# Side-chain variation in a minibinder against ribosomal RNA large subunit methyltransferase J

The target is ribosomal RNA large subunit methyltransferase J: MNYSHAFHAGNFADVMKHIVLTRLVEYLKKKDAAFRVIDTHAGIGQYDLTGAIAKRSPEWLDGIGKVLKGGLPQKAQALAKPYLDVIAALNPGDRLETYPGSPLLVRKLFRQQDRLSALELHPEYAERLGKLFEGDVQVRVIHLDGWLALNAHVPPKERRGLVLVDPPFEEQGEFERLVDGLQKAHRKFPGGLYALWYPLKDTRAVHDFVSSLAATGIPRVLRAEISIRLASNPPRLHGSGMILVNPPFTLEGELRVLLPALAQMLGDPGQGRHRLEWIAGEIAPAAAPVATAPAPRVRTGSTGSPRPRKG

The starting minibinder is: METFDLYAGNYIEDIVRLQKLGASDEIIALMLKLLNLTDDPPTEEEKAEIERIIARAAELIAELLRQQ

The two are predicted to dock like this:
Amino acid sequence: MNYSHAFHAGNFADVMKHIVLTRLVEYLKKKDAAFRVIDTHAGIGQYDLTGAIAKRSPEWLDGIGKVLKGGLPQKAQALAKPYLDVIAALNPGDRLETYPGSPLLVRKLFRQQDRLSALELHPEYAERLGKLFEGDVQVRVIHLDGWLALNAHVPPKERRGLVLVDPPFEEQGEFERLVDGLQKAHRKFPGGLYALWYPLKDTRAVHDFVSSLAATGIPRVLRAEISIRLASNPPRLHGSGMILVNPPFTLEGELRVLLPALAQMLGDPGQGRHRLEWIAGEIAPAAAPVATAPAPRVRTGSTGSPRPRKG
Amino acid sequence: METFDLYAGNYIEDIVRLQKLGASDEIIALMLKLLNLTDDPPTEEEKAEIERIIARAAELIAELLRQQ
């Protein structure tokens, strides 16, 4: 994430992404056991919204600005409260001047035992991120390509955690890297909670991405989306999506409240839409041999699902 | 001549230096494992794993330095 894109901070996509992120973190805090958040594309961590105000229509006005005006249904407001409380704490005056990126948002929600690994490849951004967390023993800022962390930084030492993959989508192939990175991480940390962000811009690319995820055989994959306007030709950004692997059992119910409320509030009049669907459900009963390499199939058996191969 | 002291625990700085030298993804992955294992004081079991990783990383780093 590029701090020169401060004009995007707090937009509708950030609102959706960050509310979902806070629901995941608050769930992990329900047990005393420590967890680690691995933020593979952390950005600079904190954004100055006052610089964007010089423009005639800053994007955050139609994102976090709308949420702060009120009007979310009571249940959705309650679910968003941890997110809104962090924003309020960062803006103690009566103006919205500062917006937290994912690493700062997560860190503000932490208990003393919780840890953050925040990866950023861009040298200037990594330096800014490092200064933000200077002296904070709970945060490791790692100047490194976040895609490498999906292979090498999981499982975390805590053996419990959230892997957030929020790439900028500025280069080709990021949908493929999401699938590949998830497969690598999930093989090593199958119990991990994964959150993968993606834009709704190219509907065919999203369709192919979802198909590829289903083809991996990874279980418990939940797709969550909001759209603020209709898809267009030529394609432009019209929505925000997250893939959630091993989501908390409470999350589907929470998103049934949050997604339609956010789509209505943030969407163009009459155009807000949402999607919540399982790409992959539960695996067969616990006795099912997910890790075993079954023998070749039989002609009469209905072994419908393909088995993972040896590798 | 570049040198690396993998027992000094400066793995974040070492990763940056290794990237500048063109280190392979394998070397960088070993360094990330060391960072992960040394985040808090290691257990006795973790100390043994750290020694194994250091030995492998030192071998690959030595080869990298010979190629400079």

All structures and binding outcomes described here are computed, and none is measured.

## Helix 2 and its flanking contacts

The first candidate combines p.Lys33Met in binder helix 2 with p.Glu46Asp in helix 3, and interaction with the target is predicted to be strongly disfavoured. Binder Lys33 starts near the like-charged target Lys188, while binder Glu46 forms a salt bridge with target Lys157. The variant cannot be placed reliably on the target. The shorter aspartate may fail to reach its partner, though the swaps are not separated. The starting sequence remains the working design, against which candidates are compared.

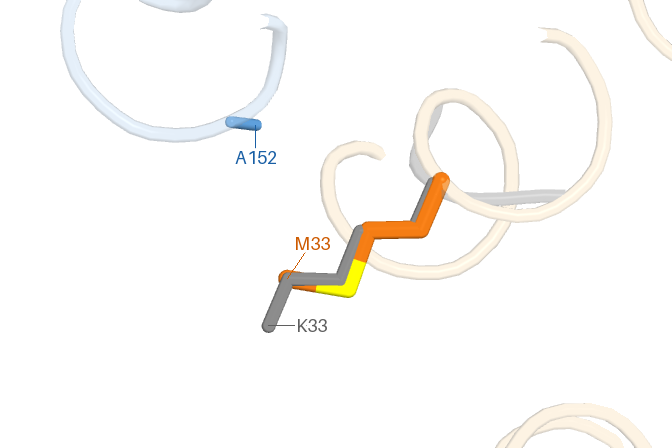
Swap p.Lys33Met near target Ala152, overlaid on the earlier pose, with the old side chain gray, the new orange and the target blue. Dashes in these pictures mark polar contacts in a single prediction; the text follows the consensus of the predictions, so the two can differ.

Between the working design and p.Gln19Ser with p.Leu32Tyr, the predicted advantage goes to the working design. Gln19, in binder helix 1, only grazes target His143 and Leu144, whereas binder Leu32 packs against target Ile142, Leu144 and Ala152. The candidate's binding mode is uncertain. A larger, more polar tyrosine plausibly fits this hydrophobic patch poorly, although the serine may contribute.

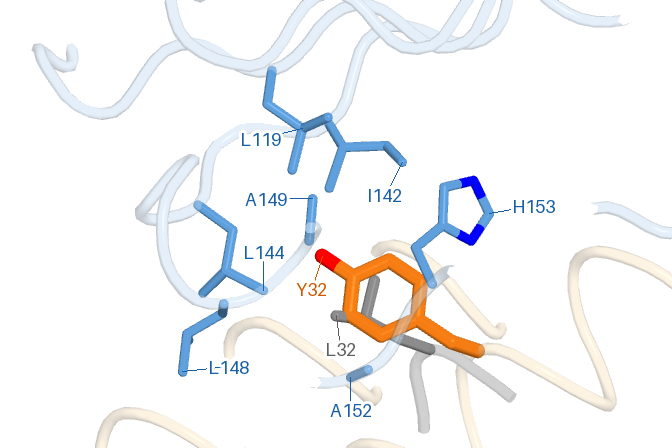
Swap p.Leu32Tyr amid target residues including Ile142, Leu144 and Ala152.

In silico, p.Pro41Tyr should lower affinity sharply. This proline, in the binder loop after helix 2, only brushes target Lys157, yet its replacement leaves no dependable model of the complex. So faint a contact cannot explain the loss; the rigid proline ring may instead hold the loop in shape.

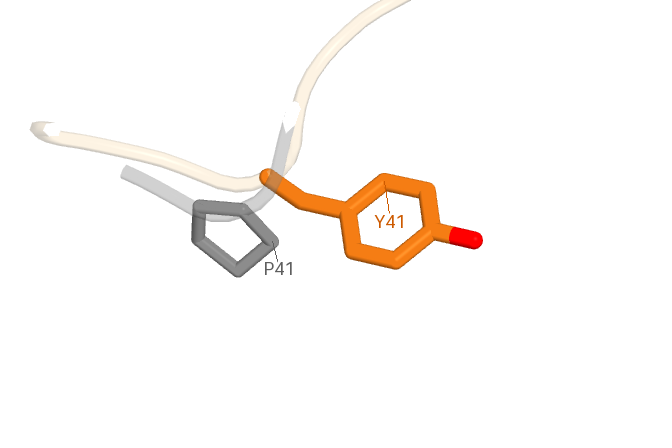
Swap p.Pro41Tyr, with no target residue near enough to be drawn.

Back in helix 2, p.Ala29Glu keeps predicted binding steady. The alanine scarcely reaches target Ala152, while the glutamate packs against target Asn151 and Ala152 and hydrogen-bonds to the former. The cost of desolvating a carboxylate may offset these gains, and the swap is not retained.

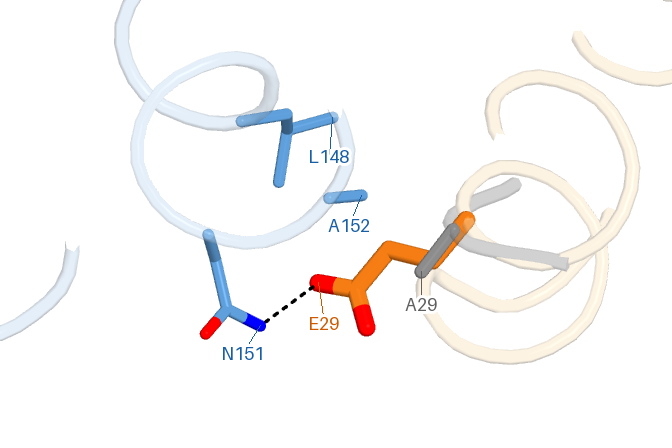
Swap p.Ala29Glu beside target Leu148, Asn151 and Ala152.

Under p.Leu35Trp, also in helix 2, interaction is expected to be disfavoured. The leucine rests on target Arg140 and Ile142, and no convincing placement emerges with tryptophan. The indole is probably too bulky for this site.

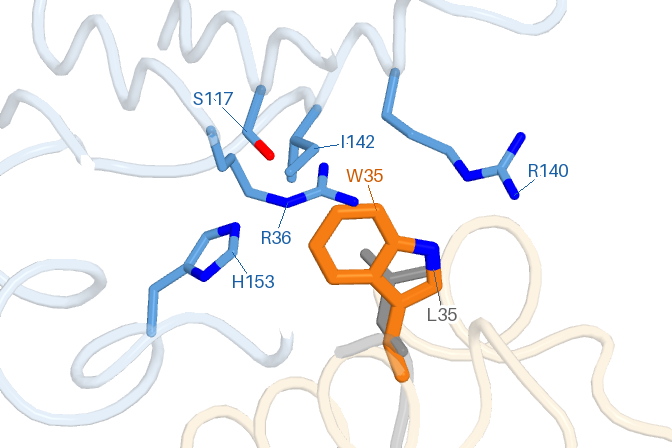
Swap p.Leu35Trp among target residues including Arg140, Ile142 and His153.

The helix 1 pair p.Val16Gln and p.Gln19Tyr ties with the working design in predicted binding. Both original residues make only glancing contact. Binder Gln16 now packs against and hydrogen-bonds to target His143, and binder Tyr19 lies on target Leu144. Elsewhere, binder Ile15 meets target Leu144, binder Asn36 meets target Lys157, and binder Asp40 forms a salt bridge with target Arg115. A busier interface need not be a better one, and neither swap is kept.

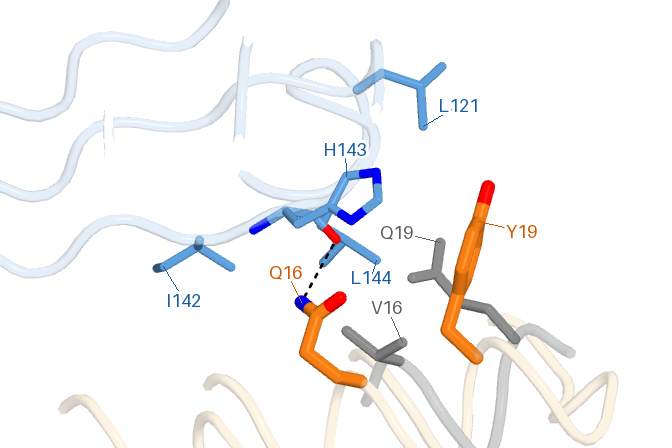
Swaps p.Val16Gln and p.Gln19Tyr near target Leu121, Ile142, His143 and Leu144.

By computation, p.Leu35Lys with p.Pro41Asp should lower affinity greatly. The candidate gives up the leucine lying on target Arg140 and Ile142 and the proline near target Lys157, and its position on the target is unresolved. Lysine may be repelled by the arginine, but replacing the proline alone has already proved costly in the models, so either swap could be responsible.

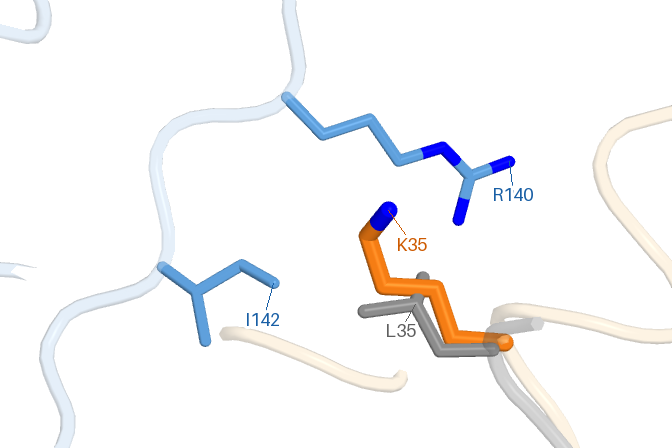
Swap p.Leu35Lys, overlaid on the earlier pose, with target Arg140 and Ile142.

## The helical surfaces of the binder

In helix 2, p.Ile28Leu raises predicted binding substantially, and this candidate becomes the working design. Both isomers pack against target Leu144, so the differences lie around them. Binder Ile15 gains contact with target Leu144, binder Gln19 hydrogen-bonds to the backbone of target His143, and binder Leu32 reaches target Ala149. Binder Asp40 no longer sits near the like-charged target Glu158, while binder Asn36 loses its contact with target Pro156 and its hydrogen bond to the target Lys157 backbone. Leucine branches farther from the backbone and suits helices better than isoleucine, which may let the interface settle more comfortably.

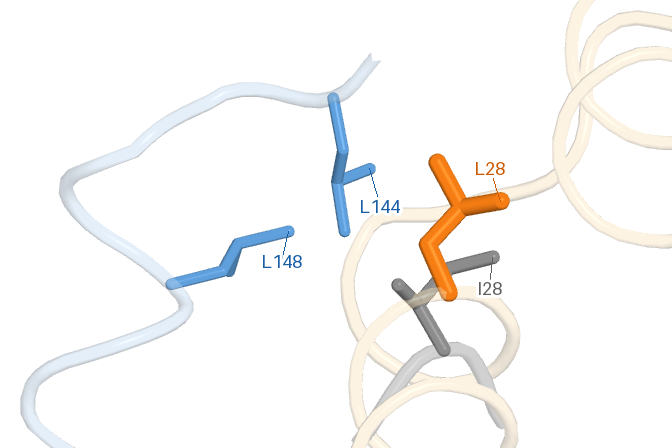
Swap p.Ile28Leu against target Leu144 and Leu148.

With p.Ile15Phe and p.Asp25Val together, interaction is predicted to be heavily disfavoured. Ile15 in binder helix 1 contacts target Leu144, and Asp25 in binder helix 2 contacts target Leu148; the variant yields no trustworthy complex. Phenylalanine may crowd the interface, or the β-branched valine may unsettle its helix, but the two effects cannot be distinguished.

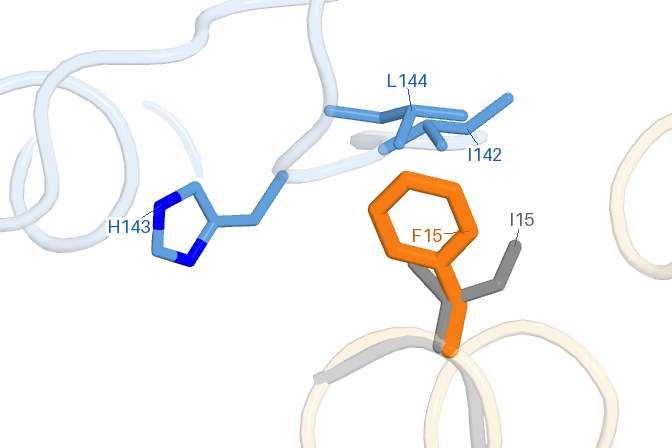
Swap p.Ile15Phe, overlaid on the earlier pose, with target Ile142, His143 and Leu144.

Set against the working design, p.Ala55Gln gives a predicted tie and is not kept. Neither residue at this helix 3 position makes a lasting contact with the target, which probably accounts for the indifference.

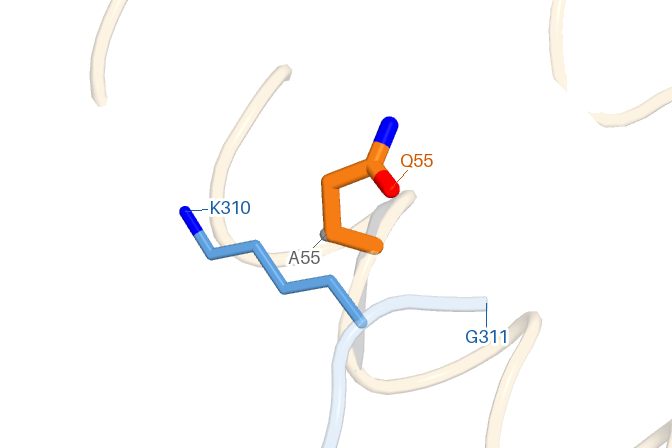
Swap p.Ala55Gln, with the old binder overlaid on the new pose and target Lys310 and Gly311 drawn.

In silico, p.Ile12Glu in helix 1 should lower affinity severely. The isoleucine packs against target Arg140, and the glutamate forms a salt bridge with it instead, while binder Asn36 gains hydrogen bonds to target His153 and the target Lys157 backbone. These gains do not explain the result. One reading is that an ion pair competing with water is a poor substitute for nonpolar packing along the arginine side chain.

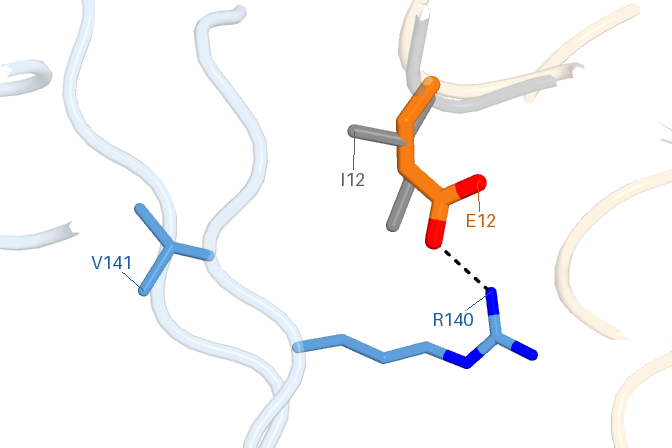
Swap p.Ile12Glu beside target Arg140 and Val141.

## Helix 2 and the adjoining loop

Here p.Ala29Glu with the loop swap p.Asp40Gly raises predicted binding, and both enter the working design. Where alanine only skims target Ala152, binder Glu29 packs against target Leu148, Asn151 and Ala152 and hydrogen-bonds to the asparagine. Binder position 40 stays in marginal contact with target Lys157. Since p.Ala29Glu alone is neutral in the starting design, the gain may come from glycine relaxing the loop, from the pairing, or from the presence of binder Leu28.

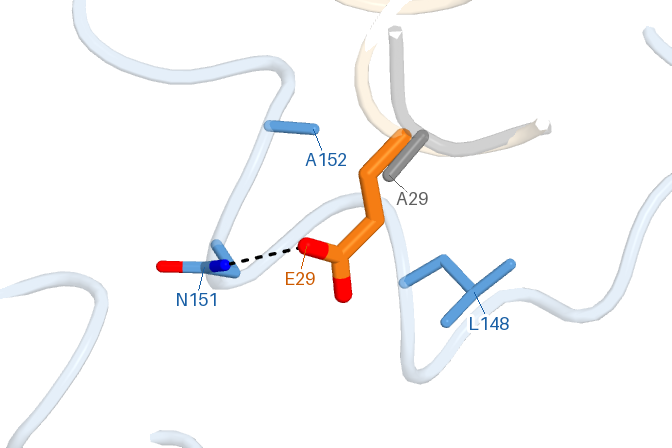
Swap p.Ala29Glu with target Leu148, Asn151 and Ala152.

Under p.Leu28Tyr, interaction is expected to be disfavoured. Tyrosine keeps the contacts that leucine now makes with target Leu144 and Leu148, and binder Leu32 adds a backbone hydrogen bond to target His153. The contacts reveal no defect, though a flat phenol ring may match the two target leucines less closely.

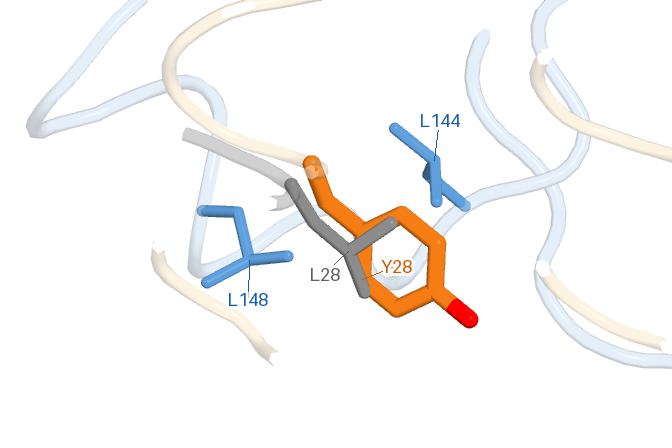
Swap p.Leu28Tyr against target Leu144 and Leu148.

Comparing the reversion p.Leu28Ile with the working design gives the latter a large predicted advantage. Isoleucine still touches target Leu144 and Leu148, but binder Ile15 loses target Leu144 and binder Leu32 loses target Ile142. This supports the inference that the shape of residue 28 governs how its neighbours in the binder are seated.

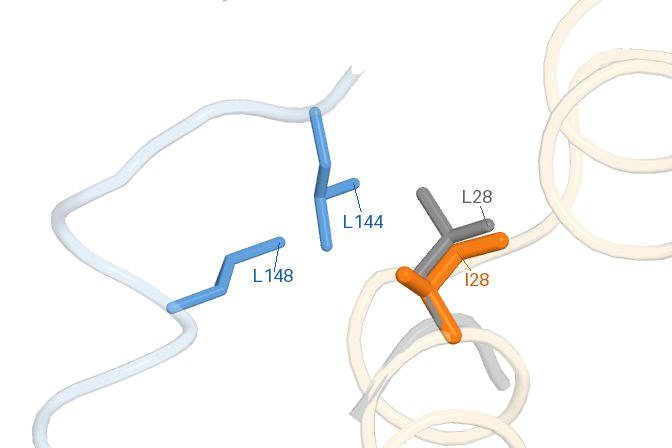
Swap p.Leu28Ile beside target Leu144 and Leu148.

According to the models, p.Lys33Leu should leave affinity about the same, and it is not adopted. Leucine preserves the packing on target Ala152 and removes a positive charge near target Lys188, while binder Asn36 loses contact with target His153. The repulsion is apparently minor, or its relief is offset.

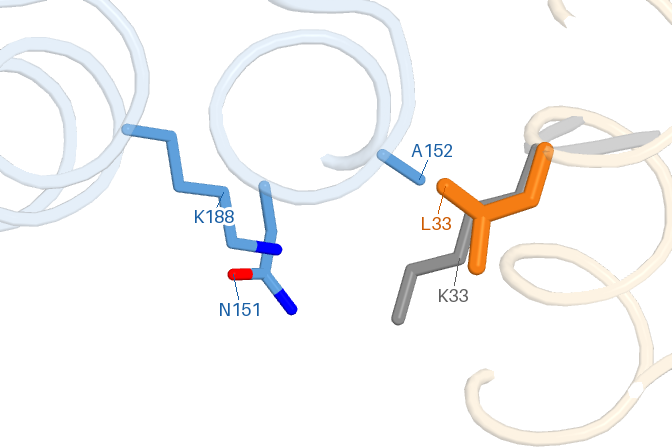
Swap p.Lys33Leu near target Asn151, Ala152 and Lys188.

Together, p.Lys33Met and p.Leu35Ile raise predicted binding and are carried forward. Methionine likewise keeps contact with target Ala152 without the charge. Isoleucine retains target Ile142 and His153 but gives up the leucine's packing and backbone hydrogen bond with target Arg140. Binder Ile12 now reaches target Ile142, binder Leu32 makes a backbone hydrogen bond to target His153, and binder Asn36 bonds to the target Lys157 backbone. Neither swap can be credited alone, but tolerance of methionine here points to p.Glu46Asp as the likelier liability in the first candidate.

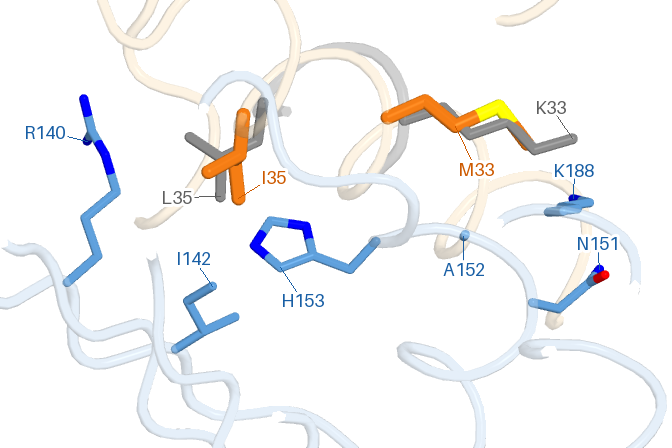
Swaps p.Lys33Met and p.Leu35Ile with target residues including Arg140, Ile142, Ala152 and His153.

Under p.Asp25Met, interaction is predicted to be essentially unaffected, and the aspartate stays. Both side chains lie against target Leu148. With methionine, binder Leu28 loses that same partner and binder Leu37 loses its backbone hydrogen bond to target Lys157, while binder Asp39 is no longer near the like-charged target Glu158. These changes may roughly cancel.

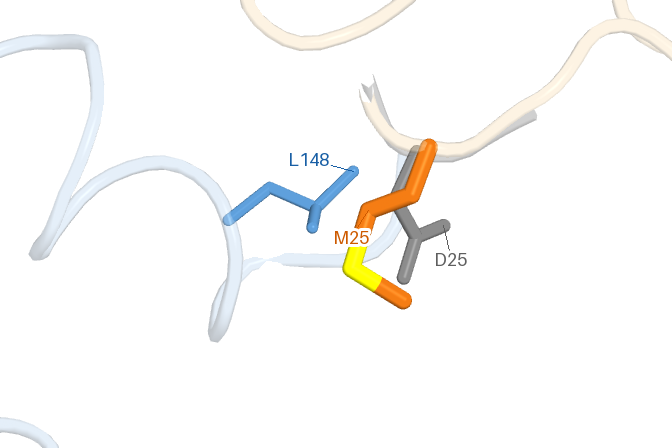
Swap p.Asp25Met beside target Leu148.

## The interface as a whole

The best design carries p.Ile28Leu, p.Ala29Glu, p.Lys33Met, p.Leu35Ile and p.Asp40Gly. It has a confidently modelled interface and is predicted to bind far better than the starting design.

Its sequence is: METFDLYAGNYIEDIVRLQKLGASDEILELMLMLINLTDGPPTEEEKAEIERIIARAAELIAELLRQQ

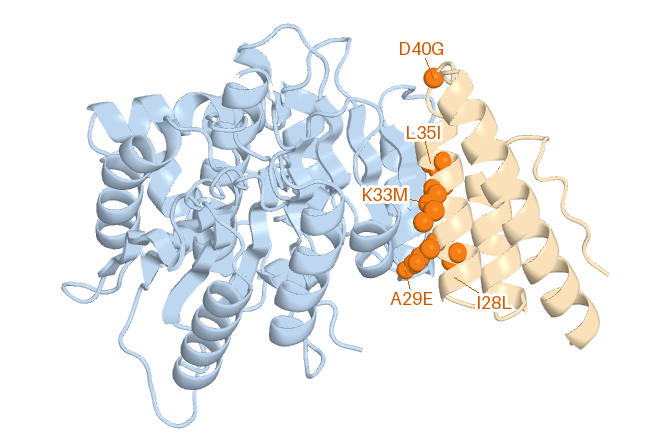
The final complex, with the target pale blue, the binder pale orange and side chains that differ from the start as orange spheres.

The predictions favour an aliphatic binder face over target Ile142, Leu144, Leu148 and Ala152. The clearest preferences in the binder are leucine over isoleucine or tyrosine at 28, and isoleucine over glutamate at 12. Paired swaps lend weaker support to binder Ile15 and Leu32, to Met33 with Ile35, and to Glu29 with Gly40.

Around this core, the favoured design pairs binder Asp39 with target Arg36 and Arg140, and engages target Lys157 through binder Asn36, Glu46 and the backbones of Leu37 and Pro41. The models argue for keeping that proline and, less certainly, the full reach of glutamate at 46. They discourage aromatic bulk at binder positions 28 and 35, and possibly at 15 and 32, while additional polar contacts alone bring no dependable gain in predicted affinity.